# Shaping a nanobody against an archaeal low-complexity protein

The target is a low-complexity protein, or possibly one domain of it, from the uncultured archaeon A07HR60. The nanobody's site is a patch of mostly polar and charged loops.

Target sequence: MTQDDLSIPNSDEISPADIHPNANLSEASLRNANLSGADLRGADLQDANLTAADLRESLLTGADLSNADVEDADFTDAHLENADLPADFDTDR

Starting nanobody: QVQLQESGGGLVQAGGSLRLSCAVSGITFSDASMYWYRQAPGKQRELVAIIRINGKTKYADSAKGRFTISRDNTKNTVYLQMDNLKPEDTAVYYCNALDTYSEYWGQGTQVTVSS

Co-folded model of the target and the binder:
Amino acid sequence: MTQDDLSIPNSDEISPADIHPNANLSEASLRNANLSGADLRGADLQDANLTAADLRESLLTGADLSNADVEDADFTDAHLENADLPADFDTDR
Amino acid sequence: QVQLQESGGGLVQAGGSLRLSCAVSGITFSDASMYWYRQAPGKQRELVAIIRINGKTKYADSAKGRFTISRDNTKNTVYLQMDNLKPEDTAVYYCNALDTYSEYWGQGTQVTVSS
């Protein structure tokens, strides 16, 4: 996973270098962000805005997405083992 | 260098309890999220419990209500208290640490629950 593919168009405060395991991204503005393949294991994403973010193939094991806004976000093939998910998250079958 | 040393495993009758410990050296423990995994014979390894760097925990469904993960940053140690043990909890239990750049594994400790 490389940072070169990441983009965070809607934040002045968050750059690709901030995207890593155990990152503190609570309340982060990540709308429309390209986080595909990102390593966010154990990250604090509480209350983050992830609307329309691309999270395909991301590593989210143990991440805390409580109260995050994930509307239209793409979690295809994301690794969500033991993540804390927001209440409106659709359970995958 | 980096060492994760599990202890506390053993043989216990169903309904019993065990407390696993994992002592960690060679990294800044307070910057690592800590995990317990287990692997039963013939099964894939599964995540059991997580304690994050901010102290928040999360449990696999199989562990909820019976297992408690905790950490002591002054002793660089993570614990797994396992209560009301069942034969299906029989497995090798692995301590796992994740910091910003690297993932580290212990050698595992055997837990055997007899009926």

All structures and binding outcomes here are computed, not measured. Numbering runs sequentially along each chain, without an antibody scheme. Every change is made in the binder, and each variant is compared with the parent sequence, the best design so far.

## CDR3 and CDR1 around the target's Pro21, Asn22 and Arg41

How do T57K and L98D together change binding?

Prediction: They erode it severely, leaving no reliable pose. In the parent sequence, Leu98 rests against the target's Pro21 and Arg41 and makes a backbone hydrogen bond to its Asn22, while the binder's Thr57 only grazes target Asp84. Putting a charge at a packing position is a plausible cause, but the changes are not separated.

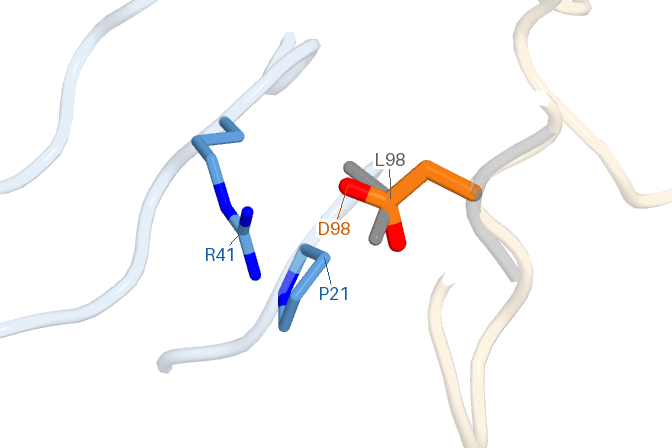
L98D, overlaid on the earlier pose, with the old side chain gray, the new one orange and target Pro21 and Arg41 blue. Only one of the repeated predictions is pictured each time, with dashes for its possible hydrogen bonds; some don't hold up in repeat predictions, and the text doesn't count them.

Which binds more strongly, L98Y or the parent sequence?

Prediction: The parent sequence, by far. The variant has no dependable pose, suggesting that tyrosine's ring is too large for the space leucine fills beside target Pro21 and Arg41.

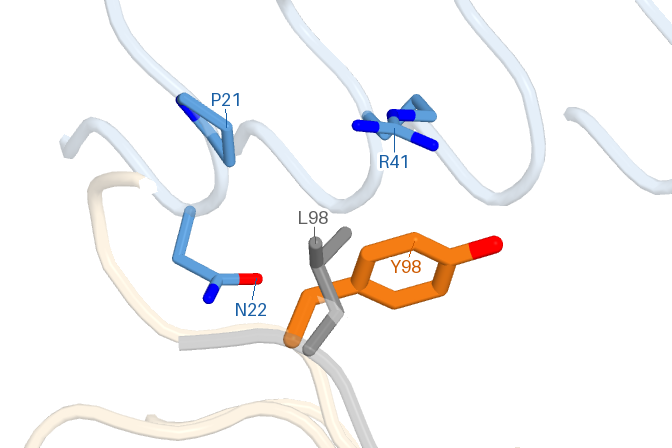
L98Y beside target Pro21, Asn22 and Arg41.

Would L98I hurt the binder's grip?

Prediction: No, it would improve it, and L98I is carried forward. Isoleucine keeps all of leucine's contacts. Elsewhere, binder Asp31 gains a backbone hydrogen bond to target Asn22, and binder Ile50 settles against target Gly62. Branching closer to the backbone may seat the nanobody more snugly.

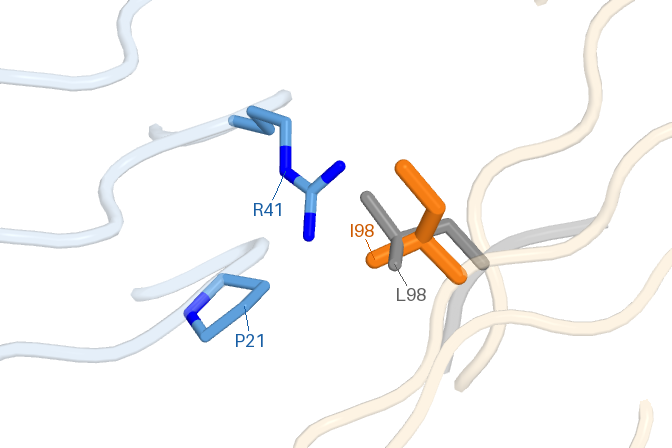
L98I beside target Pro21 and Arg41.

What does D31K do to binding?

Prediction: It leaves binding about as is, and is not kept. Asp31's backbone hydrogen bond to target Asn22 fades to a faint touch with lysine. Since reversing the charge matters so little, this side chain probably contributes little.

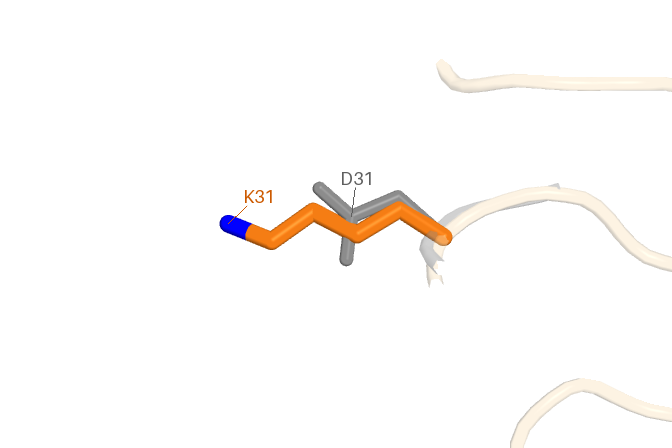
D31K, with no target residue close enough to be drawn.

How does S33H with I98T rank against the parent sequence?

Prediction: The parent sequence binds far more strongly, and the variant cannot be placed with confidence. Histidine may be unable to reproduce Ser33's hydrogen bond to target Asn22, and threonine offers less nonpolar surface than Ile98 to target Pro21 and Arg41. Either change could be responsible.

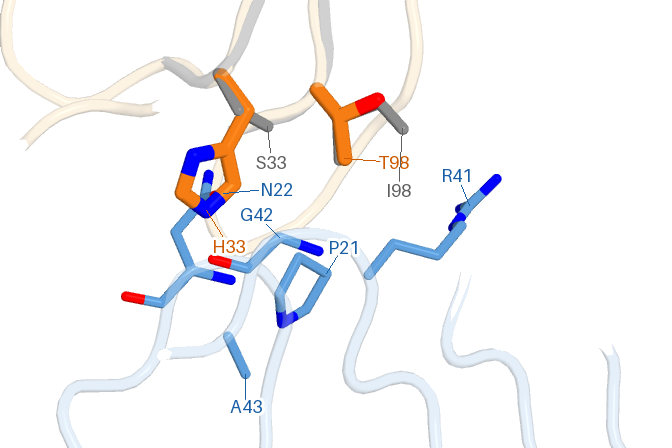
S33H and I98T, overlaid on the earlier pose, with target Pro21, Asn22, Arg41 and Gly42.

## CDR2 and CDR1 across the target's loops

Would K58N loosen the binder's hold?

Prediction: No, it would tighten it, and K58N joins the parent sequence. Lys58 lies against target Asn82 and forms a salt bridge with target Asp84. Asparagine keeps the packing and replaces the bridge with a hydrogen bond. A shorter, neutral side chain may cost less to immobilize and strip of water.

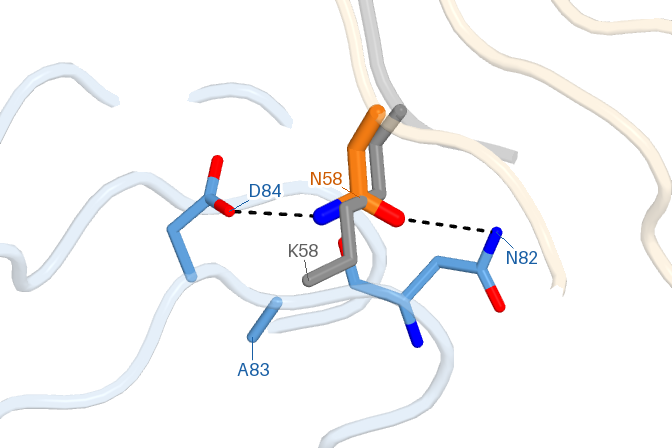
K58N beside target Asn82, Ala83 and Asp84.

How do S33Y and R52N affect binding?

Prediction: They weaken it drastically, and no trustworthy pose emerges. Arg52 hydrogen-bonds to the target's backbone at Gly62 and Ala63, leans on its Asp64 and forms a salt bridge with its Asp84. Asparagine lacks the reach and charge to do all that. Tyrosine may also disrupt Ser33's bond to target Asn22, so the cause remains open.

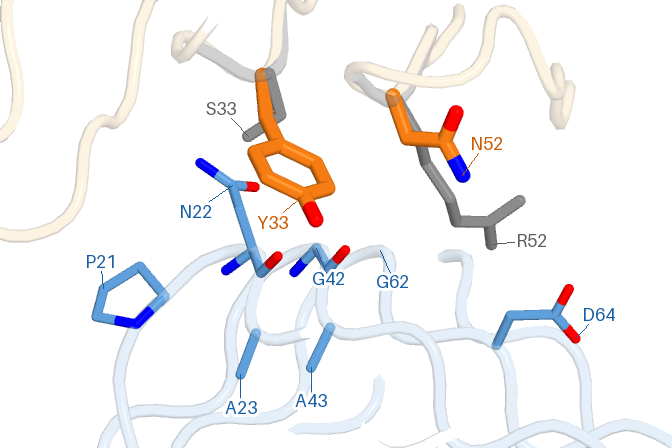
S33Y and R52N, overlaid on the earlier pose, with target residues including Asn22, Gly42, Gly62 and Asp64.

Which is the stronger binder, the parent sequence or S33L with Y35V?

Prediction: The variant appears stronger, and both changes are kept. Leu33 gives up serine's hydrogen bond to target Asn22 and instead packs against target Arg41 and Gly42. The binder's Tyr35 only skims target Arg41, Gly42 and Thr61, and valine makes no lasting contact. Removing the ring may make room for leucine, although neither change is tested alone.

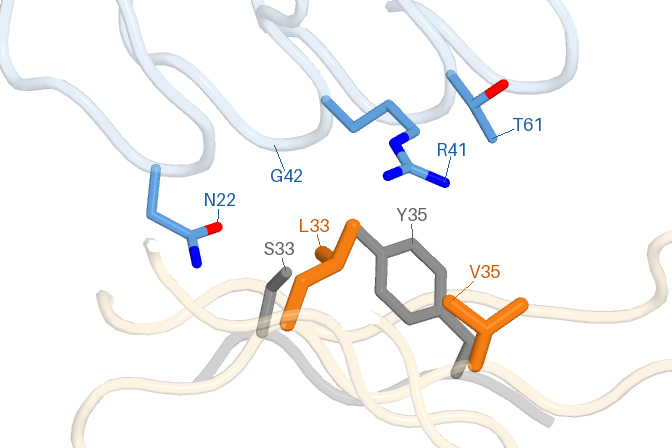
S33L and Y35V with target Asn22, Arg41, Gly42 and Thr61.

## CDR3 and its CDR1 neighbours

Would A32N with E103W hurt the binder's grip?

Prediction: Yes, it would weaken binding greatly, with no reliable pose remaining. Ala32 only brushes target Asn22, whereas Glu103 forms a salt bridge with target Arg41 that tryptophan cannot make. That loss probably contributes, but may not explain the whole drop.

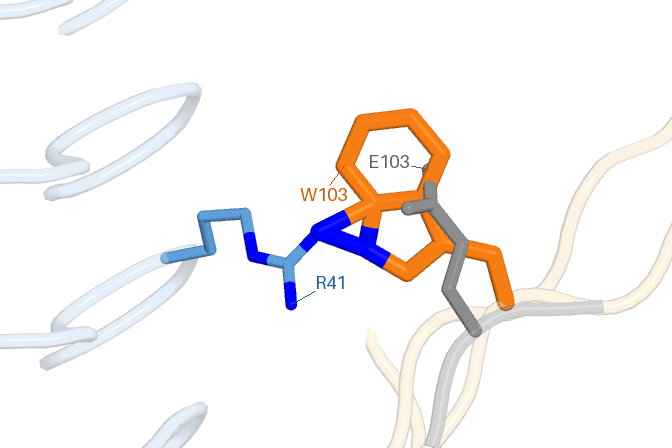
E103W beside target Arg41.

How does D99N change binding?

Prediction: Binding stays about level, so the parent sequence stands. Aspartate and asparagine both make only glancing contact with target Pro21 and Asn22, suggesting that the charge is dispensable here.

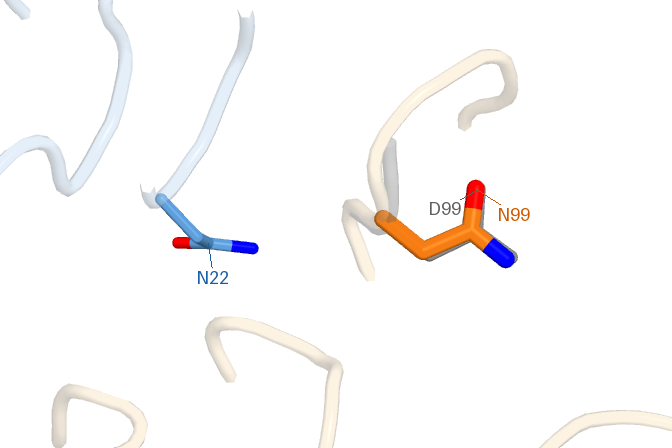
D99N beside target Asn22.

How does E103R compare with the parent sequence?

Prediction: The parent sequence binds more strongly. Glu103's salt bridge is replaced by a positive charge close to the target's positive Arg41, which likely turns attraction into repulsion.

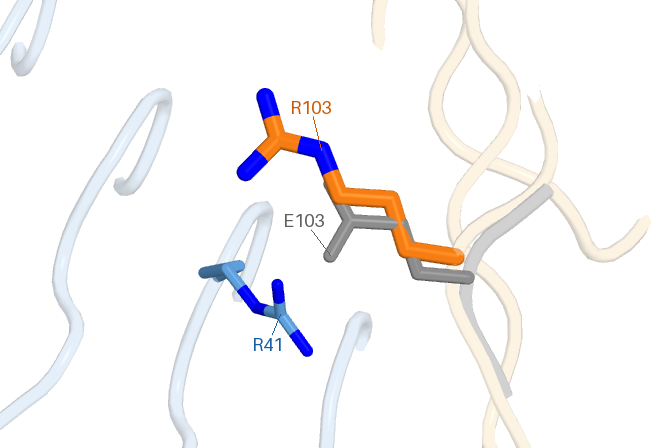
E103R beside target Arg41.

## CDR2 and the contacts around target Asn22

Would I50L with N58S weaken the binder's hold?

Prediction: No, it would strengthen it, and both changes are carried forward. Leu50 keeps isoleucine's contact with target Gly62 and also reaches target Asn82. Ser58 loses asparagine's hydrogen bond to target Asp84, but still packs against and bonds to target Asn82, adding a bond to its backbone. The binder's Arg52 stops leaning on target Asp64. A closer fit around Asn82 may outweigh these losses, though the credit belongs to the pair.

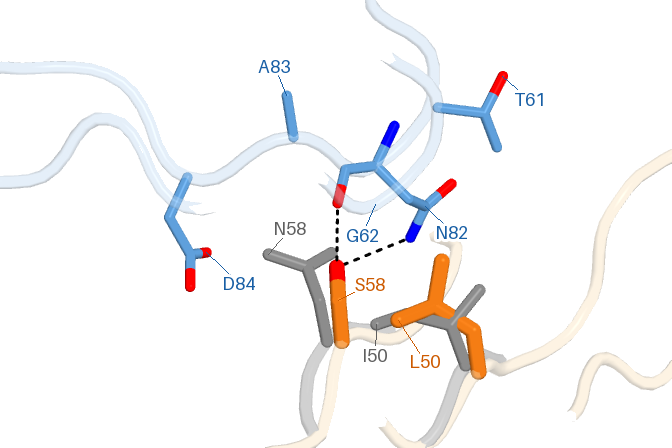
I50L and N58S with target Thr61, Gly62, Asn82, Ala83 and Asp84.

What effect does D99T have on binding?

Prediction: Essentially none, and Asp99 stays. Threonine, like aspartate, scarcely meets target Pro21 and Asn22. Together with D99N, this suggests a peripheral position that accepts small polar side chains.

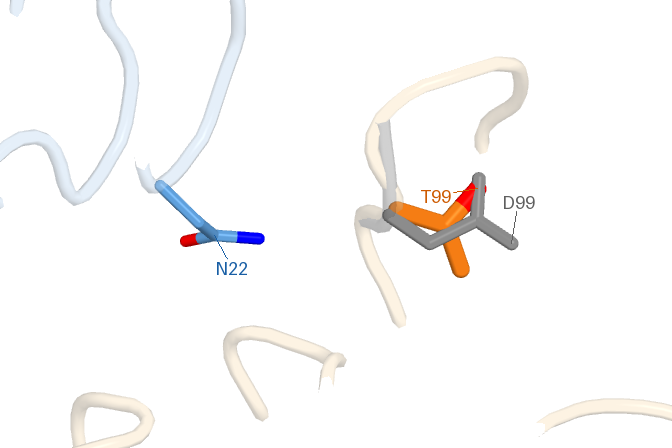
D99T beside target Asn22.

Which binds more strongly, I53N with K56T or the parent sequence?

Prediction: The parent sequence does. Ile53's packing against target Asn22 dwindles to a light touch with asparagine. Lys56's salt bridge to target Asp64 disappears, as the short, neutral threonine finds no stable contact. Either loss, or both, could explain the decline.

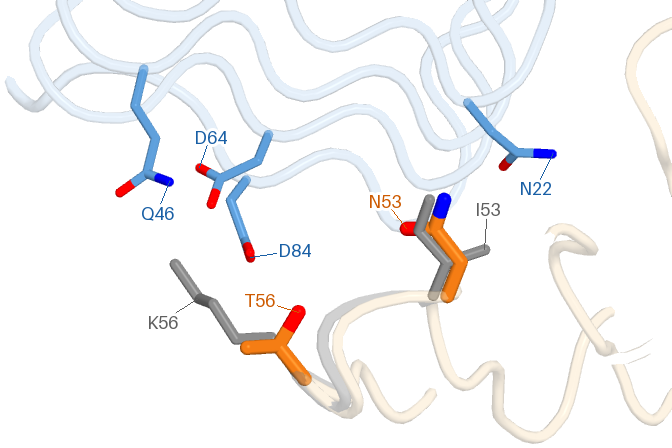
I53N and K56T with target Asn22, Gln46, Asp64 and Asp84.

## The target's His20, Pro21 and Arg41

Would L33K with I98W hurt the binder's grip?

Prediction: Yes, severely, and the variant has no credible pose. Leu33 and Ile98 both press against target Arg41, with the target's Gly42 and Pro21 as their respective second contacts. Lysine may be repelled by the arginine, and tryptophan may crowd the site, as tyrosine seems to.

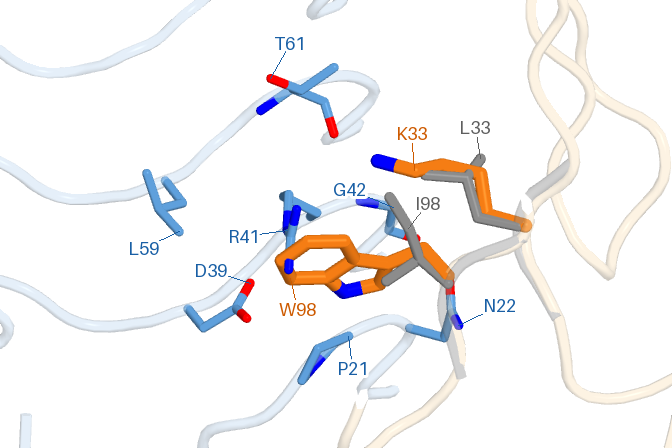
L33K and I98W, overlaid on the earlier pose, with target residues including Pro21, Asn22, Arg41 and Gly42.

How does T100E alter binding?

Prediction: It leaves binding much the same, and is not adopted. Glutamate rests against target His20 as threonine does, and its extra length and charge bring no evident benefit.

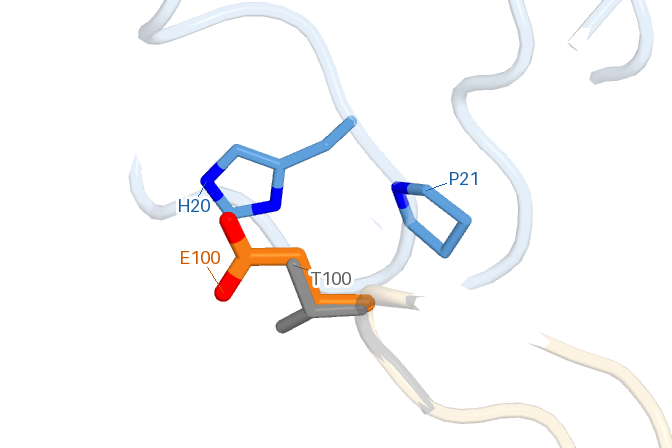
T100E beside target His20 and Pro21.

How does E103W alone rank against the parent sequence?

Prediction: The parent sequence is stronger. Tryptophan lies against target Arg41, but this apparently does not repay the loss of Glu103's salt bridge. The drop is smaller than with A32N included, although the parent sequence has also changed since that comparison.

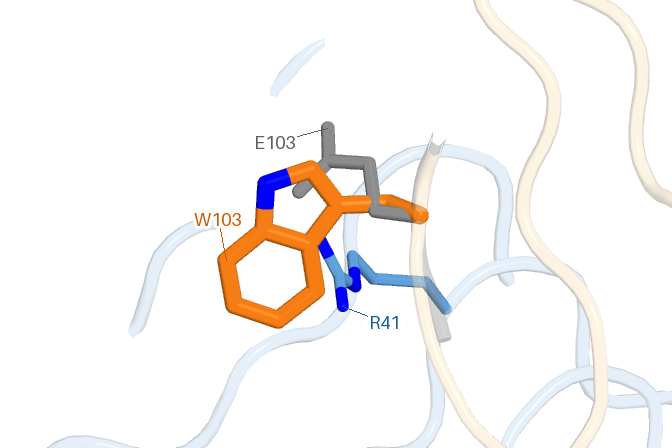
E103W with target Arg41.

## The interface as a whole

The best design overall is: QVQLQESGGGLVQAGGSLRLSCAVSGITFSDALMVWYRQAPGKQRELVALIRINGKTSYADSAKGRFTISRDNTKNTVYLQMDNLKPEDTAVYYCNAIDTYSEYWGQGTQVTVSS

It differs from the start by S33L, Y35V, I50L, K58S and L98I. It is predicted to bind far better, with a confidently modelled interface.

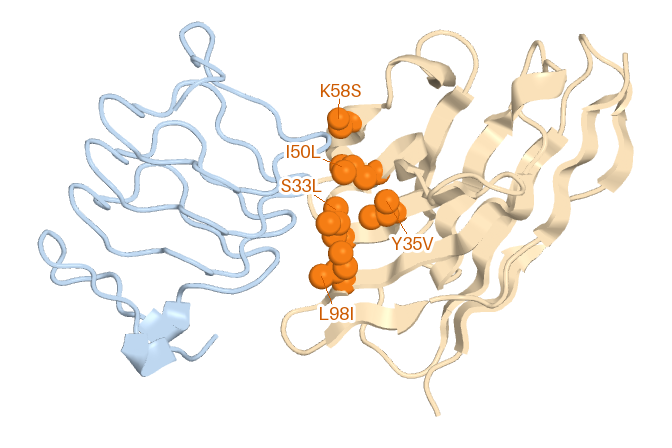
The final complex, with the target pale blue, the binder pale orange and side chains that differ from the start as orange spheres.

Around the target's Pro21, Arg41 and Gly42, the predictions favor medium-sized aliphatic side chains on the binder: Ile98, and Leu33 accompanied by Val35. They also favor an acidic Glu103 opposite the target's arginine.

In CDR2, they favor Leu50 together with a small, polar Ser58 against target Asn82. They also support keeping the binder's positive Arg52 and Lys56 opposite target Asp84 and Asp64, and its nonpolar Ile53 against target Asn22, although that evidence comes only from paired changes. Binder positions 31, 99 and 100 tolerate the changes tried, without predicted gain.

The predictions disfavor an aromatic ring at binder position 98 and loss of the negative charge at 103. Polar or charged residues at 98, and histidine, tyrosine or lysine at 33, also look best avoided, though each appears only alongside another change.